# Designing a minibinder against the toxin ParE

The binder covered a surface of ParE formed by two helices and the edge of a neighbouring β-strand, where hydrophobic side chains lay among charged ones. This protein, from Opitutae, is the toxin of the type II toxin-antitoxin system parDE.

Target sequence: MRIILRREAEIELIAAAQYYESIRPGLGAAFLNEAENAFGALVQFPAQWRVIQANVRRGLLRRFPYAFYYWEKIPREELEILSISHSKRHPLYWISRHES

Starting binder, 68 residues: EEEEELSVSEGLAFYRVAAAAAERGEPRSARDRRREVRRKFARGEPVRSPSGMLYTLRGDRLVLRAAR

Backbone model:
Amino acid sequence: MRIILRREAEIELIAAAQYYESIRPGLGAAFLNEAENAFGALVQFPAQWRVIQANVRRGLLRRFPYAFYYWEKIPREELEILSISHSKRHPLYWISRHES
Amino acid sequence: EEEEELSVSEGLAFYRVAAAAAERGEPRSARDRRREVRRKFARGEPVRSPSGMLYTLRGDRLVLRAAR
């Protein structure tokens, strides 16, 4: 199973990593390590996180206050990461990305 | 010079390659790292992050796979 990163999610990952790197050297890399591990775990258990809207699920990073939003593209056997943002951001801020 | 700015996807992959090199104590130049990422993406070869995640570029989409 493959993980597809939506362009907006790529931008959000870079921005978060740059933010954390500005706080402390190496923290940006730690953020991305944890995000990658969380995305990799979806390959084993794609349904581990609850559906919050339509067929989109919301996952949380363990050490960072960030939520990621994804859905499974059947029959392609792909997971698409629509967004990743601070967990306090409006949970449906990504909704227009799912319509395109 | 033909050195182009990295796209968003290339920039993310470059950041992950740079982190992996730092963990191994291999302070190669940023220019060499950027050329490596671009070469691999052009050939469809994966770029490996420190976590073991494999990055490839399919068209204009970044595709990730967990390494086995």

The binder's first helix lay against the target's helices, while its third strand paired with the target's strand. None of these binders was made or tested; every structure and binding effect was computed. Each round mutated the best binder so far, called the reference.

## Round 1: S51H and M53R

Binder S51, in a loop, hydrogen-bonded to target E36, and M53, on the second strand, packed against the same glutamate. Predicted affinity fell sharply. No reliable pose emerged, leaving the cause unclear, and the starting binder remained the reference.

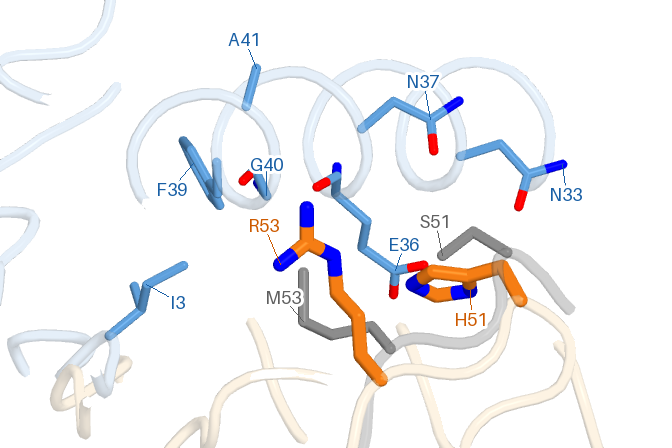
S51H and M53R laid onto the reference pose near target N33, E36 and F39, with old side chains gray, new ones orange and target residues blue. Each close-up shows one of several predicted models, with close polar atoms joined by dashes; the text follows the consensus of the predictions, so the two can differ.

## Round 2: S51Q and M53W

The same two contacts with target E36 were changed again. After these mutations, the binder was predicted to bind more tightly, and both were kept. Q51 hydrogen-bonded to target E36, N37 and the N33 backbone, while W53 packed against I3, E36, F39 and G40. Glutamine's longer reach and tryptophan's broad hydrophobic ring may both have helped.

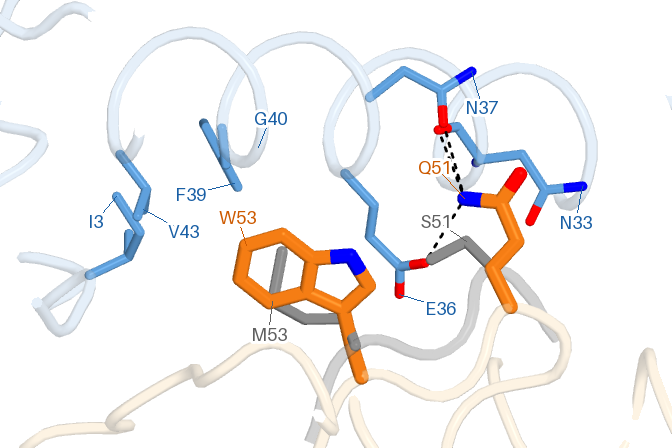
M53W and S51Q beside target I3, N33, E36, N37 and F39.

## Round 3: L12I and Y15F

On the binder's first helix, L12 touched target L13, I14 and L32. Y15 packed on A17, G28 and L32 and hydrogen-bonded to E21 and the A17 backbone. The variant was predicted to bind more tightly and became the reference. I12 exchanged target L32 for E10; F15 lost the hydrogen bonds but added packing on I14, Q18 and E21. Nonpolar packing may have compensated for the missing hydroxyl.

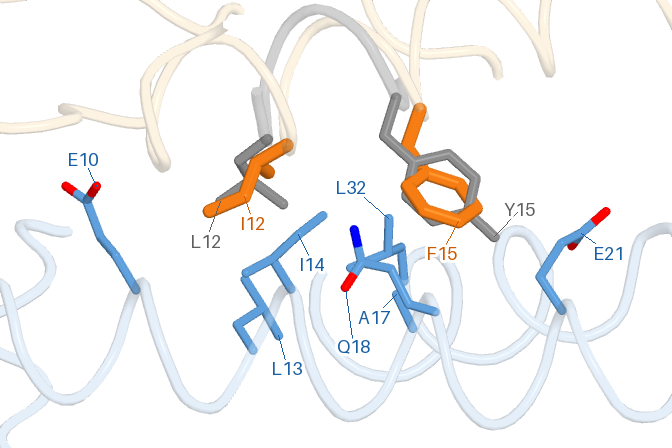
Y15F and L12I against target L13, I14, A17, E21 and L32.

## Round 4: V8P and R24A

Binder V8, early in the first helix, packed on target E10 and I11; R24 had no stable contact. Predicted affinity stayed level, so neither mutation was kept. P8 covered the same residues plus R7. Proline is often tolerated near the start of a helix.

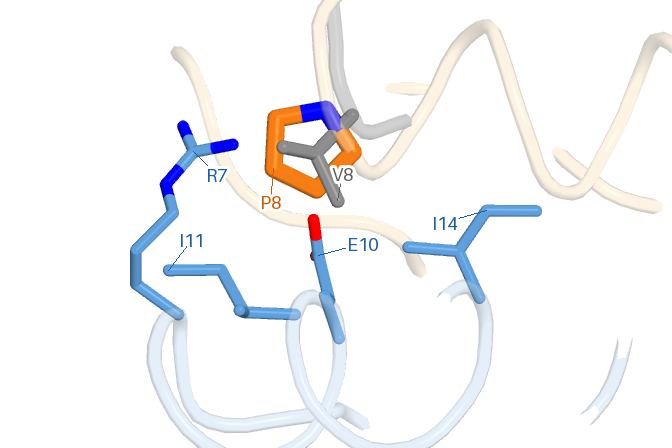
V8P beside target R7, E10 and I11.

## Round 5: V8P, S9A and R33L

Binder V8 touched target E10 and I11, S9 hydrogen-bonded to E10, and R33, in the second helix, had no lasting partner. With these mutations, the binder was expected to bind more tightly, and all were carried forward. P8 packed as valine had, A9 only grazed E10, and L33 stayed off the interface. These contacts did not explain the gain.

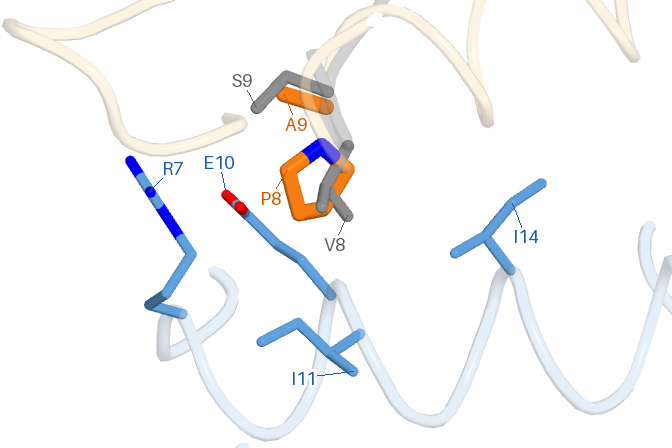
V8P and S9A near target E10 and I11.

## Round 6: I12L and R65Q

Binder I12 packed on target E10, L13 and I14, and R65, on the third strand, on R2. The variant was expected to bind about as tightly as the reference, which was retained. L12 added target L32 and Q65 still touched R2. Either hydrophobic isomer apparently suited position 12.

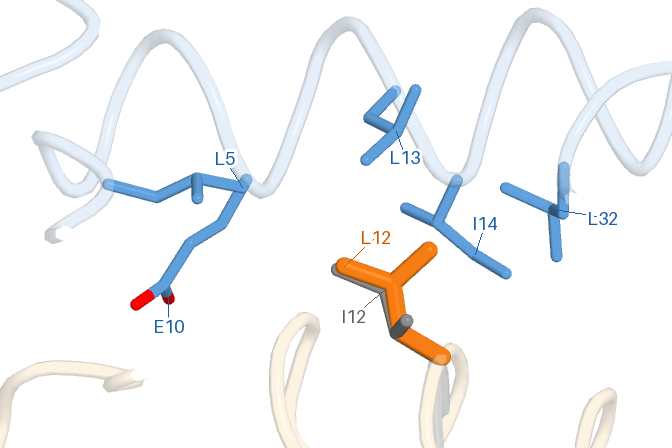
I12L among target E10, L13, I14 and L32.

## Round 7: I12R, S49A and Q51Y

Binder I12 sat against target L13 and I14, while S49, on the first strand, and Q51 both hydrogen-bonded to E36. Computed affinity dropped steeply, and the set was discarded. Without a dependable pose, possible causes included a charge on a hydrophobic patch and lost bonds to E36.

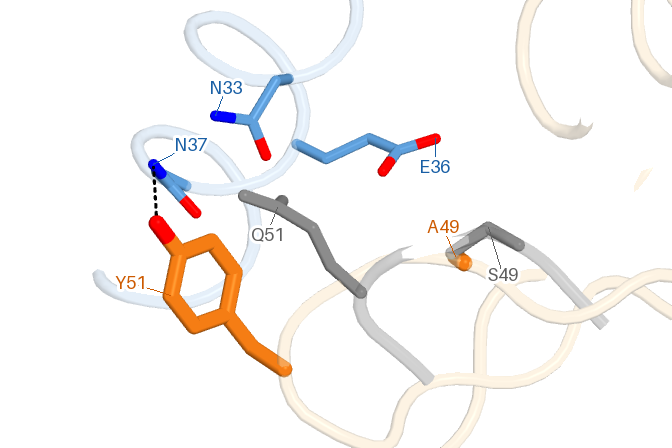
Q51Y and S49A near target N33, E36 and N37.

## Round 8: Y55Q and L62Y

Binder Y55, on the second strand, hydrogen-bonded to target E36. L62, on the third, paired backbones with L5 and packed on E10. After the mutations, the binder was predicted to bind far more loosely, and the reference stood. Y62 reached target E36, but Q55 lost steady contact, and binder S49 and Q51 lost their bonds to that glutamate. One new bond probably could not replace the network.

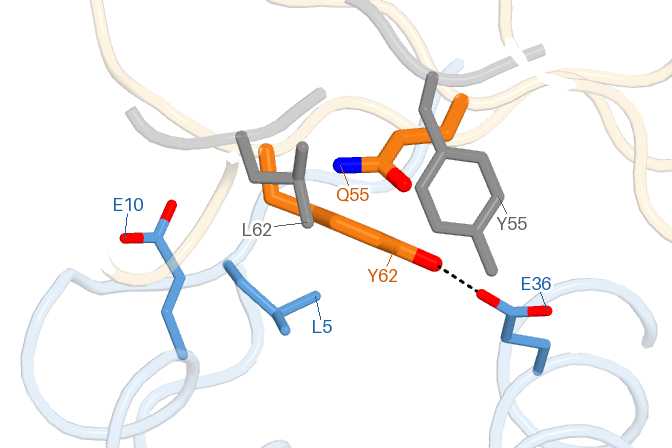
L62Y and Y55Q beside target L5, E10 and E36.

## Round 9: R16K, Y55F and R61H

Binder R16, on the first helix, formed a salt bridge with target E36, which Y55 also bonded. R61, on the third strand, formed one with E80. The variant was predicted to bind much less tightly and was dropped. K16 kept its bridge, but F55, lacking a hydroxyl, only brushed E36, and H61 lost E80. Binder S49 also released E36. The lost polar contacts were plausible causes.

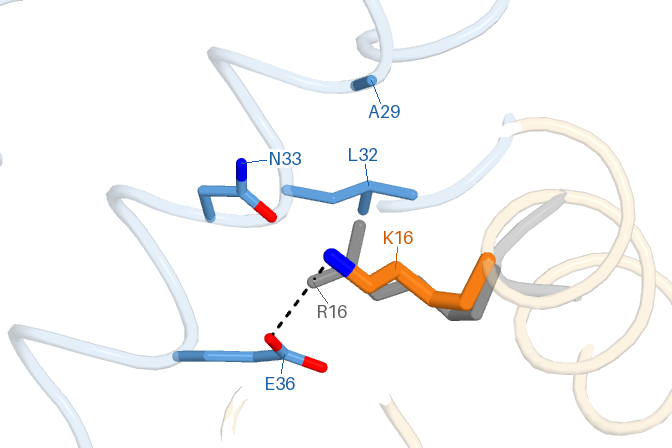
R16K near target L32, N33 and E36.

## Round 10: F15M, R16V and L62N

Binder F15 lay across both target helices, R16 bonded to target N33 and E36, and L62 paired with L5. Predicted affinity went far down, and nothing was kept. M15 retained most of the packing and N62 the backbone bonds, but V16 was too short and nonpolar to replace arginine's bonds. That loss was the most visible suspect.

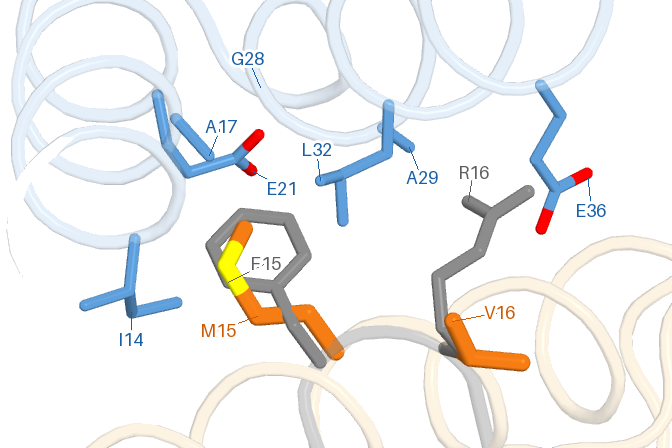
F15M and R16V facing target I14, A17, L32 and E36.

## Round 11: P8V and F15Y

Binder P8 touched target E10 and I11, and F15 packed from I14 across to L32. After these reversions, the binder was expected to bind about as before, so the reference was unchanged. V8 matched proline's contacts, and Y15 still covered I14, Q18, E21 and L32. Either aromatic ring seemed acceptable, cautioning against crediting Y15F alone for round 3.

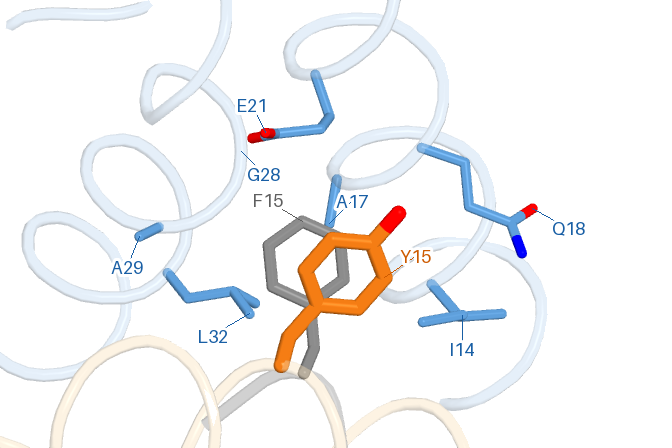
F15Y against target I14, Q18, E21 and L32.

## Round 12: L62I and L64Y

Binder L62 and L64 paired backbones with target L5 and I3, respectively, and L64 packed on F39. The variant was expected to bind far less tightly and was set aside. I62 lost its pairing with L5. Y64 hydrogen-bonded to target E36, while binder S49 and Q51 ceased to. As in round 8, a new tyrosine may have disrupted the existing network.

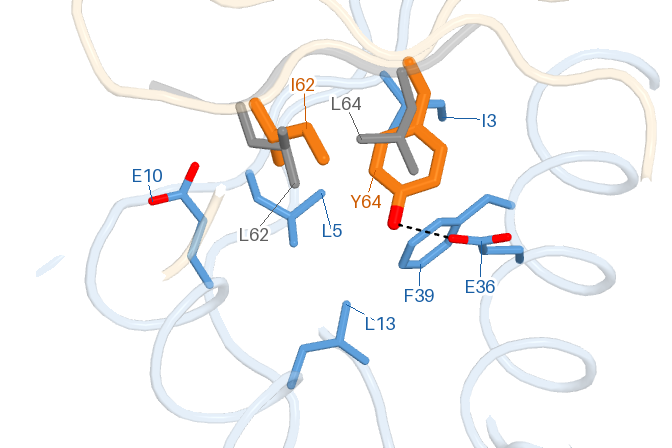
L64Y and L62I near target I3, L5, E36 and F39.

## Round 13: F15I, R58L and L64D

Binder F15 covered the patch around target A17, R58 on the second strand formed a salt bridge with E78, and L64 touched F39. Modelled affinity fell heavily, and the reference was retained. No trustworthy pose was found, although losing the ring, removing the bridge or placing a charge beside F39 could each have hurt.

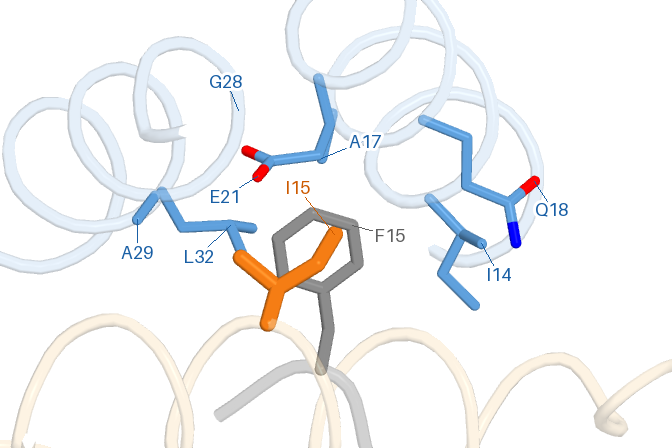
F15I near target I14, A17, E21 and L32.

## Round 14: P8Y and A9H

Binder P8 packed on target E10 and I11, and A9 scarcely reached E10. With these mutations, the binder was predicted to bind much more loosely, and neither was kept. Y8 touched only I11. The H9 backbone bonded to E10, while the binder's L62 backbone lost that partner. The larger residues may have unsettled the junction between helix and strand contacts.

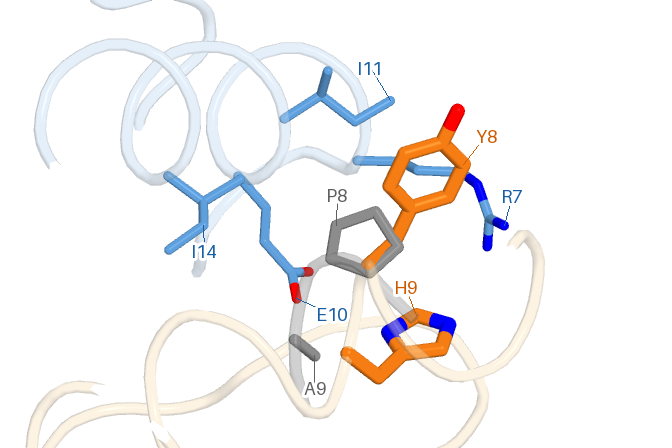
P8Y and A9H beside target R7, E10 and I11.

## Round 15: L62E and L64V

Besides pairing with the target's strand, binder L62 packed on target E10 and L64 on F39. The variant was predicted to bind far less tightly and was discarded. Its pose was uncertain; glutamate might have repelled E10, and valine might have fallen short of F39.

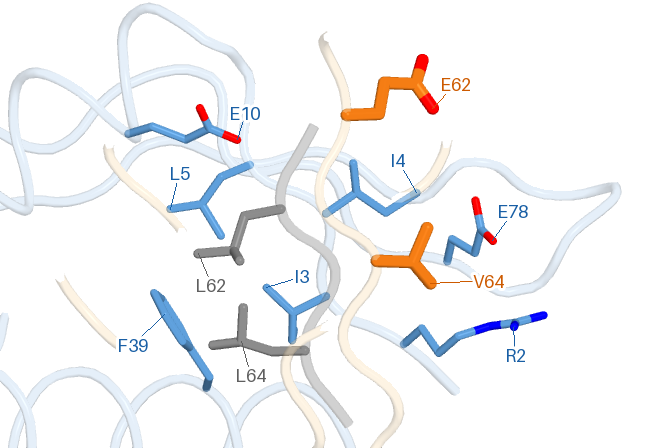
L62E and L64V laid onto the reference pose near target I3, L5, E10 and F39.

## Round 16: Q51R, Y55R and R58W

Binder Q51 and Y55 hydrogen-bonded to target E36, and R58 paired with E78. Predicted affinity plunged, and the reference stayed. No convincing pose was available to explain it, but adding positive charge around E36 evidently did not guarantee a fit.

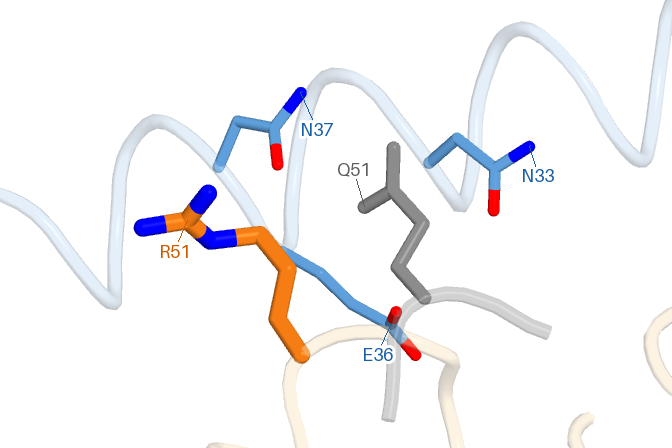
Q51R near target N33, E36 and N37.

## Round 17: A9E and Q51Y

Binder A9 lay just beside target E10, and Q51 bonded to N33, E36 and N37. After the mutations, the binder was expected to bind far more loosely, and both were dropped. E9 gained a salt bridge with target R7 but sat near the like-charged E10, and Y51 merely packed on N33. Repulsion and lost hydrogen bonds may both have contributed.

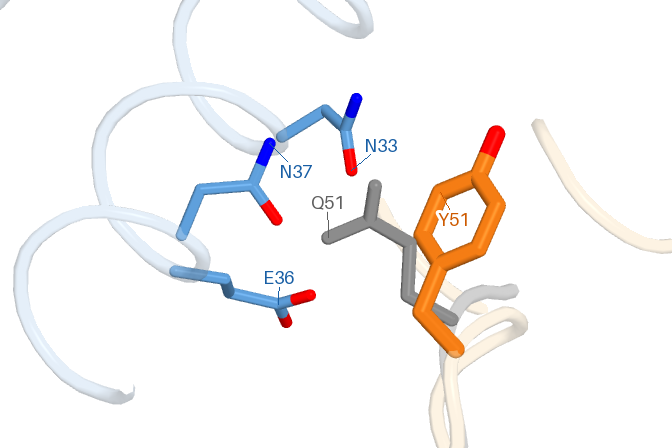
Q51Y beside target N33, E36 and N37.

## Round 18: G11Q, P27R and R68Q

Binder G11, in the first helix, hardly touched target I14; loop residues P27 and R68 had no stable contacts. The variant was predicted to bind more tightly and became the reference. Q11 packed on target I14 and hydrogen-bonded to Q18, while the loop positions stayed off the interface. Those contacts, and glutamine's greater helix preference, offered a plausible explanation, though G11Q was never tried alone.

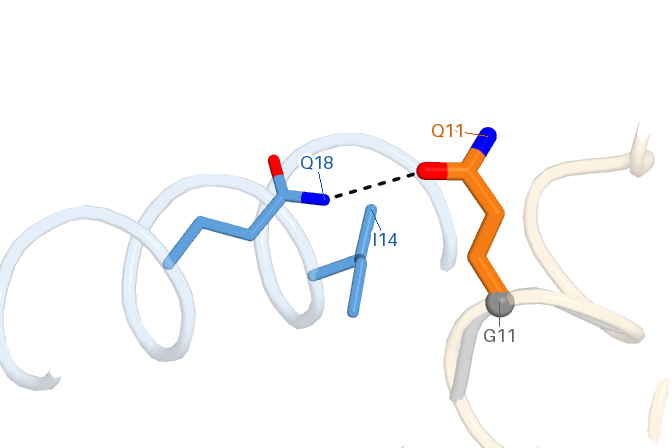
G11Q beside target I14 and Q18.

## What the target wants from a binder

The round 18 variant was the best overall, with a confidently modelled interface and far tighter predicted binding than the start. It carried V8P, S9A, G11Q, L12I, Y15F, P27R, R33L, S51Q, M53W and R68Q.

Final binder: EEEEELSPAEQIAFFRVAAAAAERGERRSARDLRREVRRKFARGEPVRSPQGWLYTLRGDRLVLRAAQ

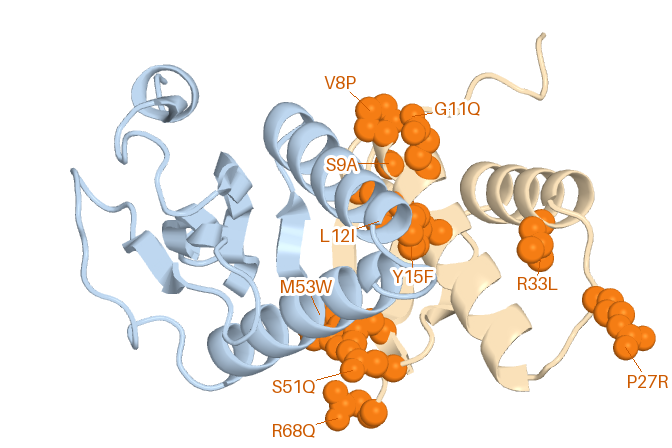
The final complex, with the target pale blue, the binder pale orange and side chains that differ from the start as orange spheres.

Mutations always came in groups, so individual preferences remained inferences. The predictions favored surrounding target E36 with binder R16, S49, Q51 and Y55, with W53 covering the adjacent I3 and F39. Along the binder's first helix, they favored compact residues at 8 and 9, glutamine at 11, isoleucine or leucine at 12, and phenylalanine or tyrosine at 15. At the strand edge, they favored keeping binder L62 and L64, with R58 and R61 reaching target E78 and E80.

The predictions disfavored variants that stripped bonds from target E36, even when a new tyrosine supplied another. They also disfavored those with bulky rings at binder positions 8 and 9, histidine, tyrosine or arginine at 51, or charges at the hydrophobic positions 12, 53, 62 and 64.